The target was a KARI N-terminal Rossmann domain-containing protein from Bacillaceae.

Target sequence: MIKQRDSEDLIHLYFRNKTVAIIGYDEQGYQHAKKLREMNAEVLVVLREGTEDVHWKKEGFEVISVWEAVDRAHILQVW

Starting nanobody binder, numbered sequentially along its chain: EVQLVESGGGVVQPGGSLRLSCVASRITLGGISTAWYRQTPGNQRDWLATIYSSGSISYADSVKGRFTVSRDNAKNTVYLQMNSLRPEDTALYYCRDHKYGYWGQGTLVTVSS

Modelled complex:
């Protein structure tokens, strides 16, 4: 029987030391970014052009272009 | 217990410079984002700058070009170099880690003639 803890450990190991770019701009995307950071992933954020980015920056998330995300990220996620 | 200690504040004349330090214990700053804030009486803390784990830096418009952030991983320290200081820069300055959200106690900067 696979334990809940074992499944969570595998998810954590998968994201550990990964660079994840999140493409999105909603509350669910923000909460996901925080969860990934708790899993020791580096989290980068891509926002729609013209979207205010101060909230992300002051919460410690680097906001980048989509081109920089393709260059730097191991994983791209759309939210 | 994680601890952040700001230092380097003082009294300086307009046009002067100061370098603030944020020294961390029981958390490694080189793998996380660290930010600088300041606060004047009766106001919320204003964000100034964030240095990311990558070493890239974002600045608030109000300080861009005058303030510079750097990190020394060997000393587990983040710095804020403040140049061309103005009276409106007078405030209590704080650093914050963005893994756990701890704050330091603050260091006071007074810019006065």
């Amino acid at each position: 029987m696979i334990k809940q803890r074992d499944s969570e450990d595998l998810i954590h190991l998968y994201f550990r030391n990964k660079t994840v770019a999140i493409i999105g701009y909603d509350e669910q995307g923000y909460q996901h970014a925080k969860k990934l950071r708790e899993m020791n992933a580096e989290v980068l954020v891509v926002l729609r052009e013209g979207t205010e980015d101060v909230h992300w920056k002051k919460e410690g998330f680097e906001v980048i272009s989509v081109w920089e995300a393709v260059d730097r990220a191991h994983i791209l996620q759309v939210w | 217990e994680v601890q952040l200690v700001e230092s380097g504040g003082g009294v300086v004349q307009p046009g002067g410079s100061l370098r603030l330090s944020c020294v961390a214990s029981r958390i490694t700053l080189g793998g996380i984002s660290t930010a600088w804030y300041r606060q004047t009486p009766g106001n919320q803390r204003d964000w100034l700058a964030t240095i990311y784990s990558s070493g890239s830096i974002s600045y608030a418009d109000s300080v861009k070009g005058r303030f510079t952030v750097s990190r020394d991983n060997a000393k587990n320290t983040v710095y804020l170099q403040m140049n061309s200081l103005r009276p409106e820069d007078t405030a209590l300055y704080y650093c914050r880690d963005h893994k756990y959200g701890y704050w330091g106690q603050g260091t006071l900067v007074t810019v006065s003639s």

Every structure and binding outcome here came from computation rather than experiment.

Think of the first mutant, S53->K, as a predicted upgrade to binding. In the binder's CDR2 loop, S53 had hydrogen-bonded to target E42, and the lysine packed against that glutamate instead. A longer, positive side chain plausibly suited the acidic neighbour, although no salt bridge appeared. This mutant became the template, the best design so far, on which further substitutions were made.

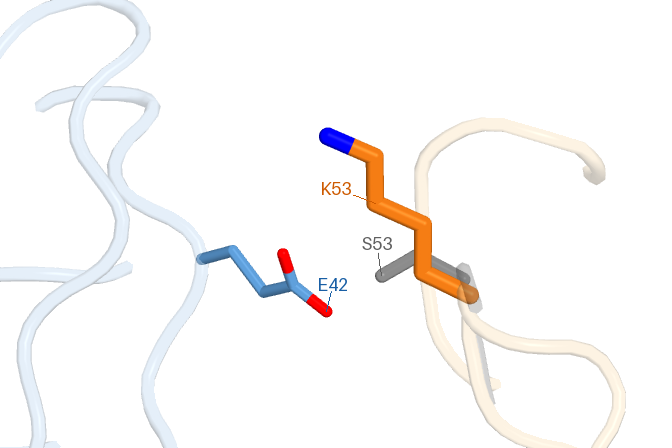
S53->K beside target E42, with the old side chain gray, the new one orange and the target blue. Throughout, dashed lines are the polar contacts of just the one model drawn; some don't hold up in repeat predictions, and the text doesn't count them.

K53->T + H98->K + K99->L rendered the binder far less potent in predicted binding than the template. Binder K53 had rested against target E42. In CDR3, H98 had hydrogen-bonded to target R37 and the backbone of K58 and E59, while binder K99 bonded to target N40. The mutant could not be placed reliably, so its contacts were unknown and no single substitution could be blamed.

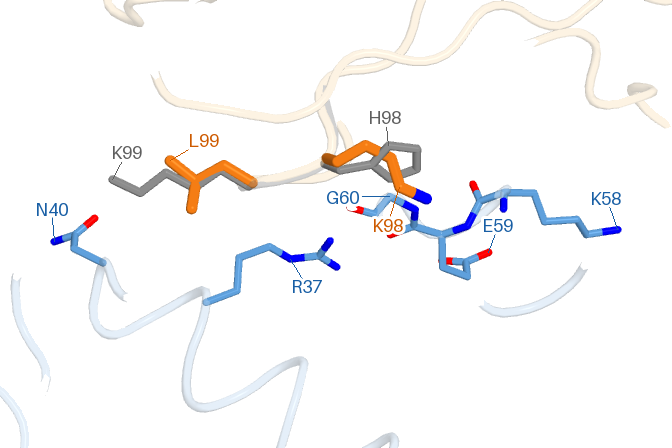
H98->K + K99->L laid onto the template's pose, near target R37, N40 and E59.

When the binder took on K53->H + H98->S + K99->T, its modelled engagement with the target was severely impaired. The same positions now held polar residues, yet again no dependable complex emerged. Serine and threonine may have been too short to reach the target backbone and N40 as binder H98 and K99 had.

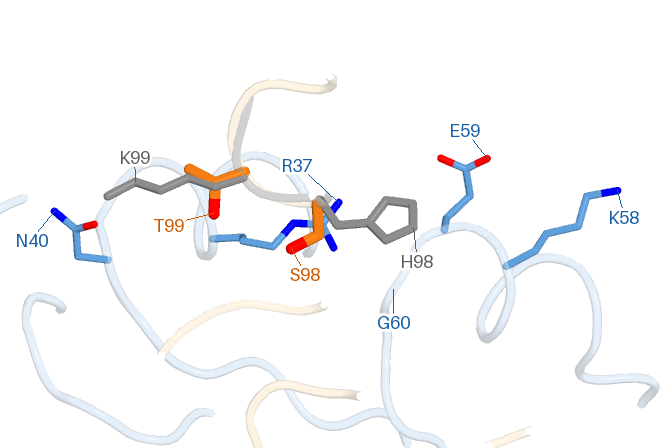
H98->S + K99->T laid onto the template's pose, near target N40, K58 and E59.

S33->G + Y52->H + S54->N left the nanobody a much weaker predicted binder, with no settled position on the target. In the template, S33 of CDR1 had bonded to the backbone of target G60. In CDR2, Y52 had lain across target G60, F61 and E62, and binder S54 had bonded to that E62. Glycine removed a hydroxyl and histidine offered a smaller ring, either of which could have loosened the hold on this target loop.

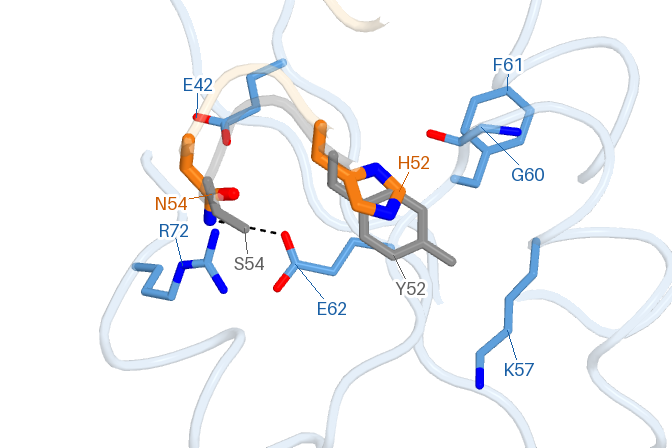
Y52->H + S54->N, with target residues including G60, F61 and E62.

Once Y52->Q + S56->N + K99->I was made, the binder was expected to grip the target far more loosely than the template did. The substitutions removed the aromatic ring, altered a CDR2 hydrogen-bond partner of target E62, and put a hydrocarbon where lysine had bonded to target N40. Losing packing and polar contacts together was a plausible cause, but the new arrangement was too uncertain to confirm it.

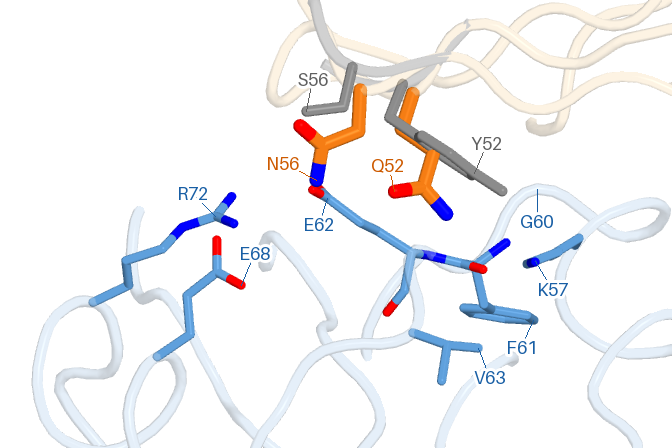
Y52->Q + S56->N laid onto the template's pose, near target G60, F61 and E62.

When we introduced T50->D + Y52->R + S58->F, what we saw was much looser computed binding. Within CDR2, T50 had bonded to the backbone of target K57, and binder S58 had packed against the same lysine. No trustworthy placement was found for the mutant. Aspartate normally cannot donate a side-chain hydrogen bond as threonine can, and flexible arginine may have been a poor stand-in for the Y52 ring.

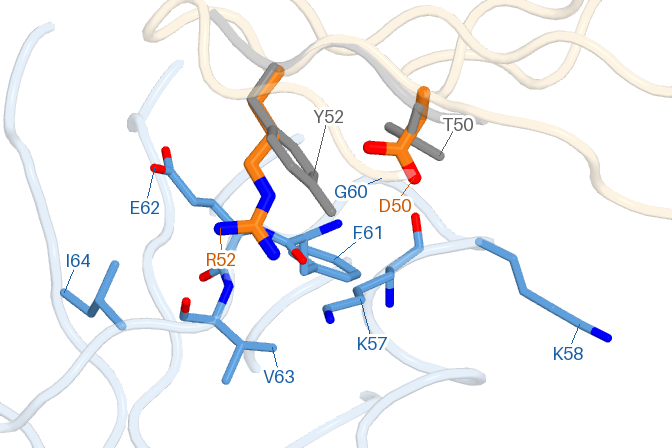
T50->D + Y52->R laid onto the template's pose, near target K57, G60, F61 and E62.

Think of A35->S + S58->D as an upgrade to predicted binding. Binder D58 kept the packing against target K57 and added a salt bridge to it. At the end of CDR1, S35 grazed target K57 and K58, where alanine had made no steady contact. Binder T50 also gained packing against target G60, and binder Y52 a bond to the backbone of target F61, while binder H98 lost its bond to the backbone of target K58. Charge pairing was the likeliest explanation, though neither substitution was tested alone. Both entered the template.

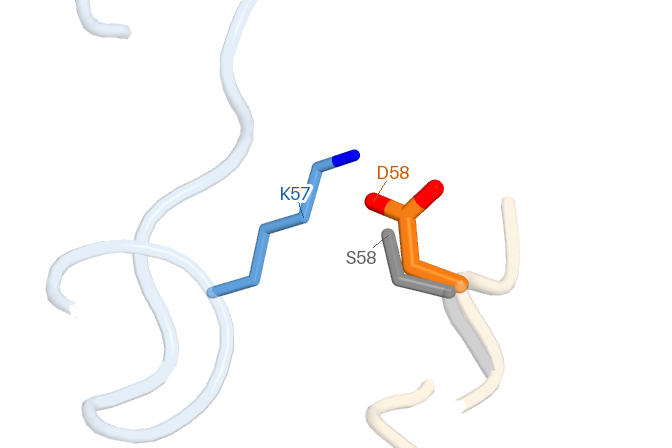
S58->D beside target K57.

S35->E + Y52->W + R96->S rendered the binder far less potent at binding the target in the prediction, and its position became unclear. R96 in CDR3 had formed a salt bridge with target E59, which serine could not replace. Glutamate and tryptophan also added bulk where binder S35 and Y52 already met the target, so crowding may have compounded the lost charge pair.

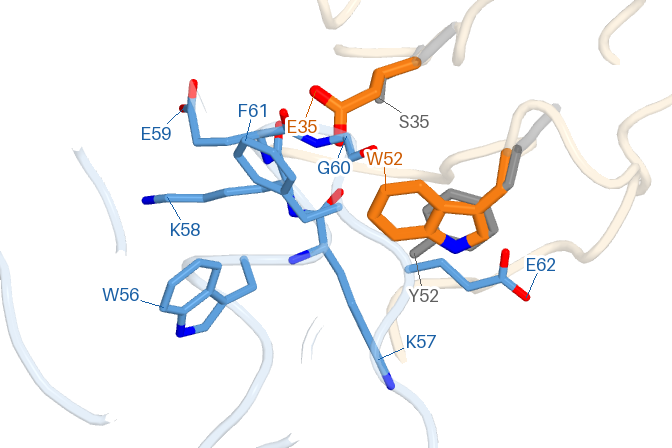
S35->E + Y52->W laid onto the template's pose, near target K57, K58, G60 and F61.

When the binder took on Y52->L + K53->R + D58->E, its predicted engagement was greatly impaired. These CDR2 substitutions kept the charges facing target E42 and K57 but lengthened the side chains carrying them, while leucine replaced the flat ring against target G60, F61 and E62. With no reliable complex to inspect, one could only infer that shape and reach mattered as well as charge.

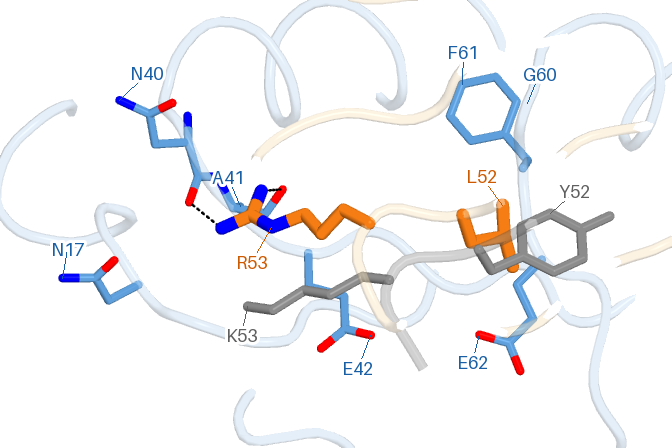
Y52->L + K53->R, with target residues including E42, G60, F61 and E62.

T50->N + S56->I + K99->R left the nanobody a stronger predicted binder. Binder N50 kept threonine's bond to the backbone of target K57 and its packing against target G60. Binder I56 only brushed target E62, where serine had hydrogen-bonded, and binder R99 packed against target N40 instead of bonding to it. Elsewhere, binder H98 gained packing against target R37, binder S33 and Y52 stopped packing against target G60, and binder S54 lost its bond to target E62. These contacts did not readily explain the gain. All three substitutions were carried forward.

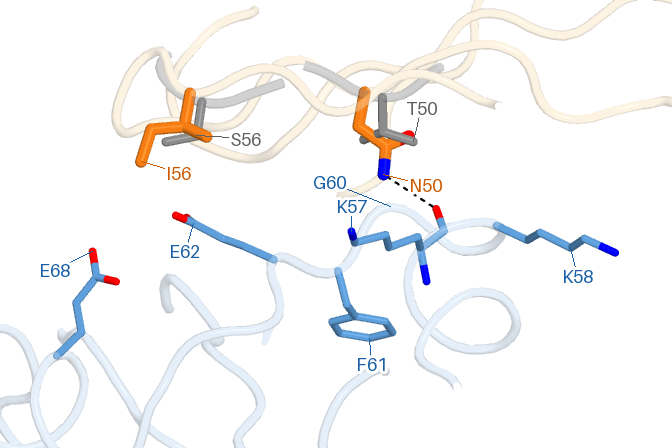
T50->N + S56->I, with target residues including K57, G60 and E62.

Once D58->E + R96->V + H98->L was made, the binder was modelled to grip far more loosely than the template did. Binder E58 preserved the salt bridge to target K57, but binder V96 lost the one to target E59. Binder L98 still packed against E59, yet lacked histidine's bond to its backbone and the packing against target R37 and G60. Binder S33 and N50 also lost contacts with G60, and new bonds from binder S54 and R99 to target E62 and N40 did not compensate. The pattern pointed to the two CDR3 substitutions, without separating them.

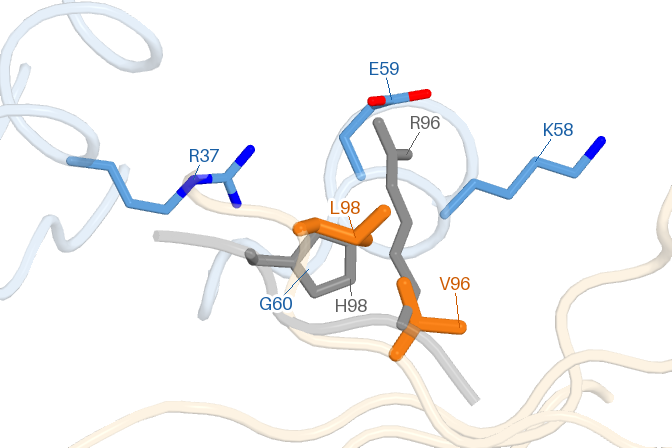
R96->V + H98->L beside target R37, K58, E59 and G60.

When we introduced I32->L + Y52->S + S54->R, we saw much looser predicted binding. I32 in CDR1 had lightly touched target R37, N40 and A41, and binder S54 had skirted target E42, E62 and R72. The mutant had no well-defined placement. Serine probably could not cover target F61 and E62 as tyrosine had, though the reshaped residue 32 or the bulky arginine might also have contributed.

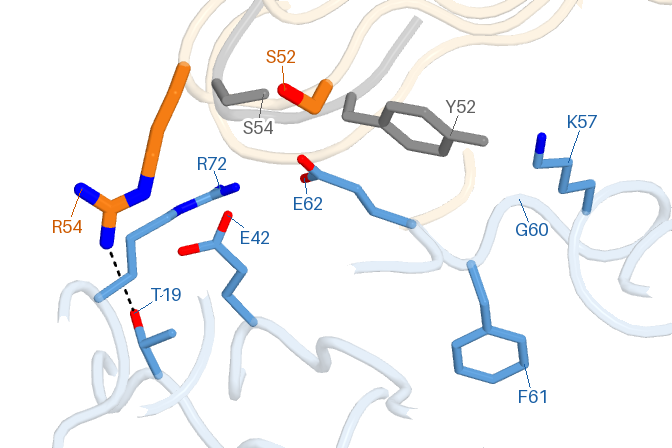
Y52->S + S54->R, with target residues including E42, F61, E62 and R72.

Think of D58->F + Y100->N as a large downgrade to computed binding. Phenylalanine could not form the salt bridge that binder D58 had made with target K57, whereas Y100 in CDR3 had only grazed target E38. That made the lost charge the more obvious suspect, but no credible complex was obtained, and the tyrosine might have supported its own loop.

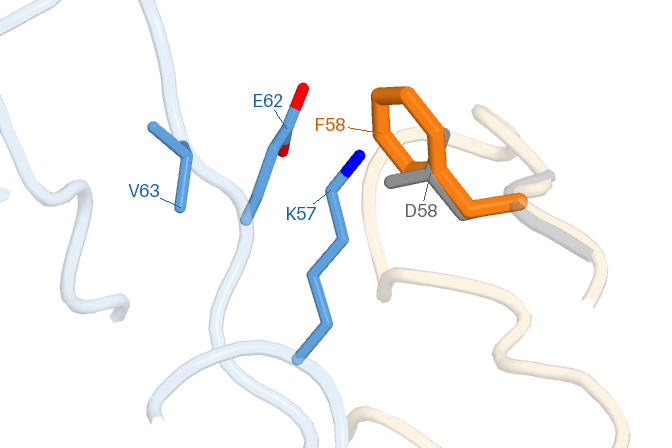
D58->F laid onto the template's pose, near target K57, E62 and V63.

N50->Y + K53->S + I56->V rendered the binder far less potent in modelled binding, and its new contacts could not be established. Binder N50 had sat against target G60 and the backbone of K57, where a tyrosine may not have fitted. Serine at binder position 53 undid an earlier gain beside target E42, and valine trimmed a side chain that had scarcely reached target E62.

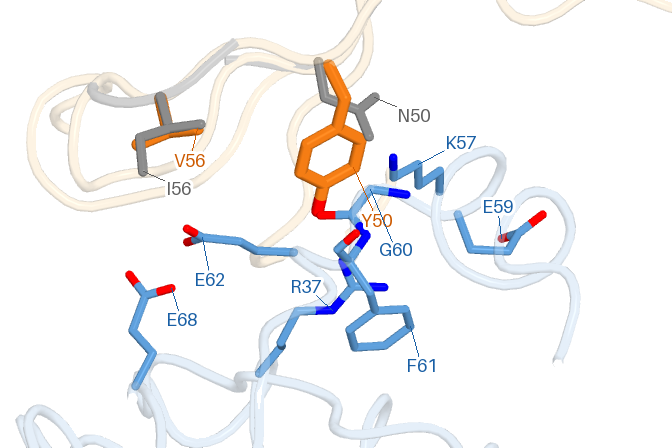
N50->Y + I56->V laid onto the template's pose, near target K57, G60 and E62.

When the binder took on N50->T + K53->S + D58->S, its expected engagement was sharply impaired. All three positions returned to their starting residues, and the binder shifted on the target. Binder S58 touched target K57 without a salt bridge, binder T50 kept its backbone bond but no longer packed against target G60, and binder S53 again bonded to target E42. Binder H98 lost its packing against target R37, while binder S54 and I56 gained contacts with target E62. Removing both charges plausibly outweighed those gains.

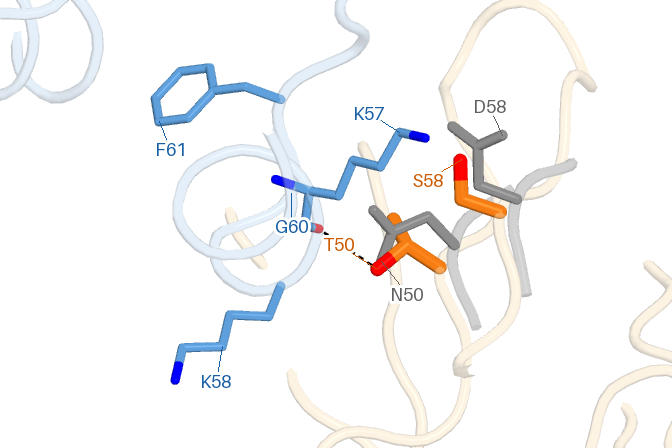
N50->T + D58->S beside target K57, K58, G60 and F61.

G31->N + T34->Q + I57->A left the nanobody a stronger binder in the prediction. In CDR1, G31 had made no steady contact, whereas N31 packed against target N40 and hydrogen-bonded to both its backbone and its side chain. An amide can both donate and accept hydrogen bonds, which suits it to pairing with another asparagine. Binder positions 34 and 57 made no lasting target contact before or after, so N31 was the likeliest contributor, although indirect effects remained possible. All three were kept.

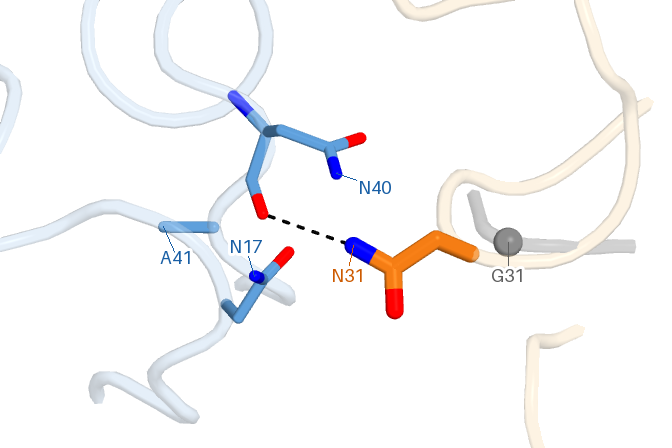
G31->N beside target N17, N40 and A41.

This mutant was the best design overall, with far better predicted binding than the start. It carried G31->N + T34->Q + A35->S + T50->N + S53->K + S56->I + I57->A + S58->D + K99->R.

Final sequence: EVQLVESGGGVVQPGGSLRLSCVASRITLGNISQSWYRQTPGNQRDWLANIYKSGIADYADSVKGRFTVSRDNAKNTVYLQMNSLRPEDTALYYCRDHRYGYWGQGTLVTVSS

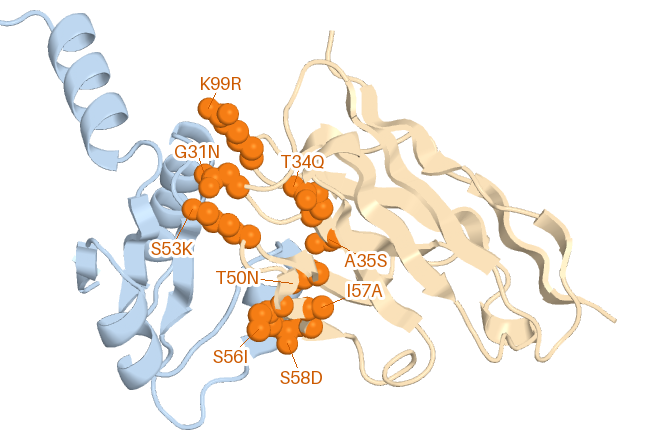
The whole final complex, with the target pale blue, the binder pale orange and side chains that differ from the start as orange spheres.

The predictions favored a binder that followed the target's backbone from K57 to F61 while matching the nearby charges. On the binder, that meant an acidic D58 for target K57, a basic R96 for target E59, and a lysine at 53 against target E42, the only substitution tested alone. Binder S33, N50, Y52, H98 and framework Y37 supplied hydrogen bonds to that backbone, while the aromatic rings of Y52, H98 and framework W47 provided packing.

They also favored covering the target patch from R37 to A41, using an amide at binder position 31, hydrophobic I32, a long basic side chain at 99 and aromatic Y100. Binder R99 finished with a bond to the backbone of target E38 and packing against E38 and N40.

The predictions argued against removing either salt bridge, replacing binder H98, or putting an acidic or bulky residue at binder position 50. Every mutant that replaced binder Y52, whether with H, Q, R, W, L or S, also fared far worse. Each of these warnings came from combined substitutions, so they marked positions to preserve first without proving any one residue indispensable.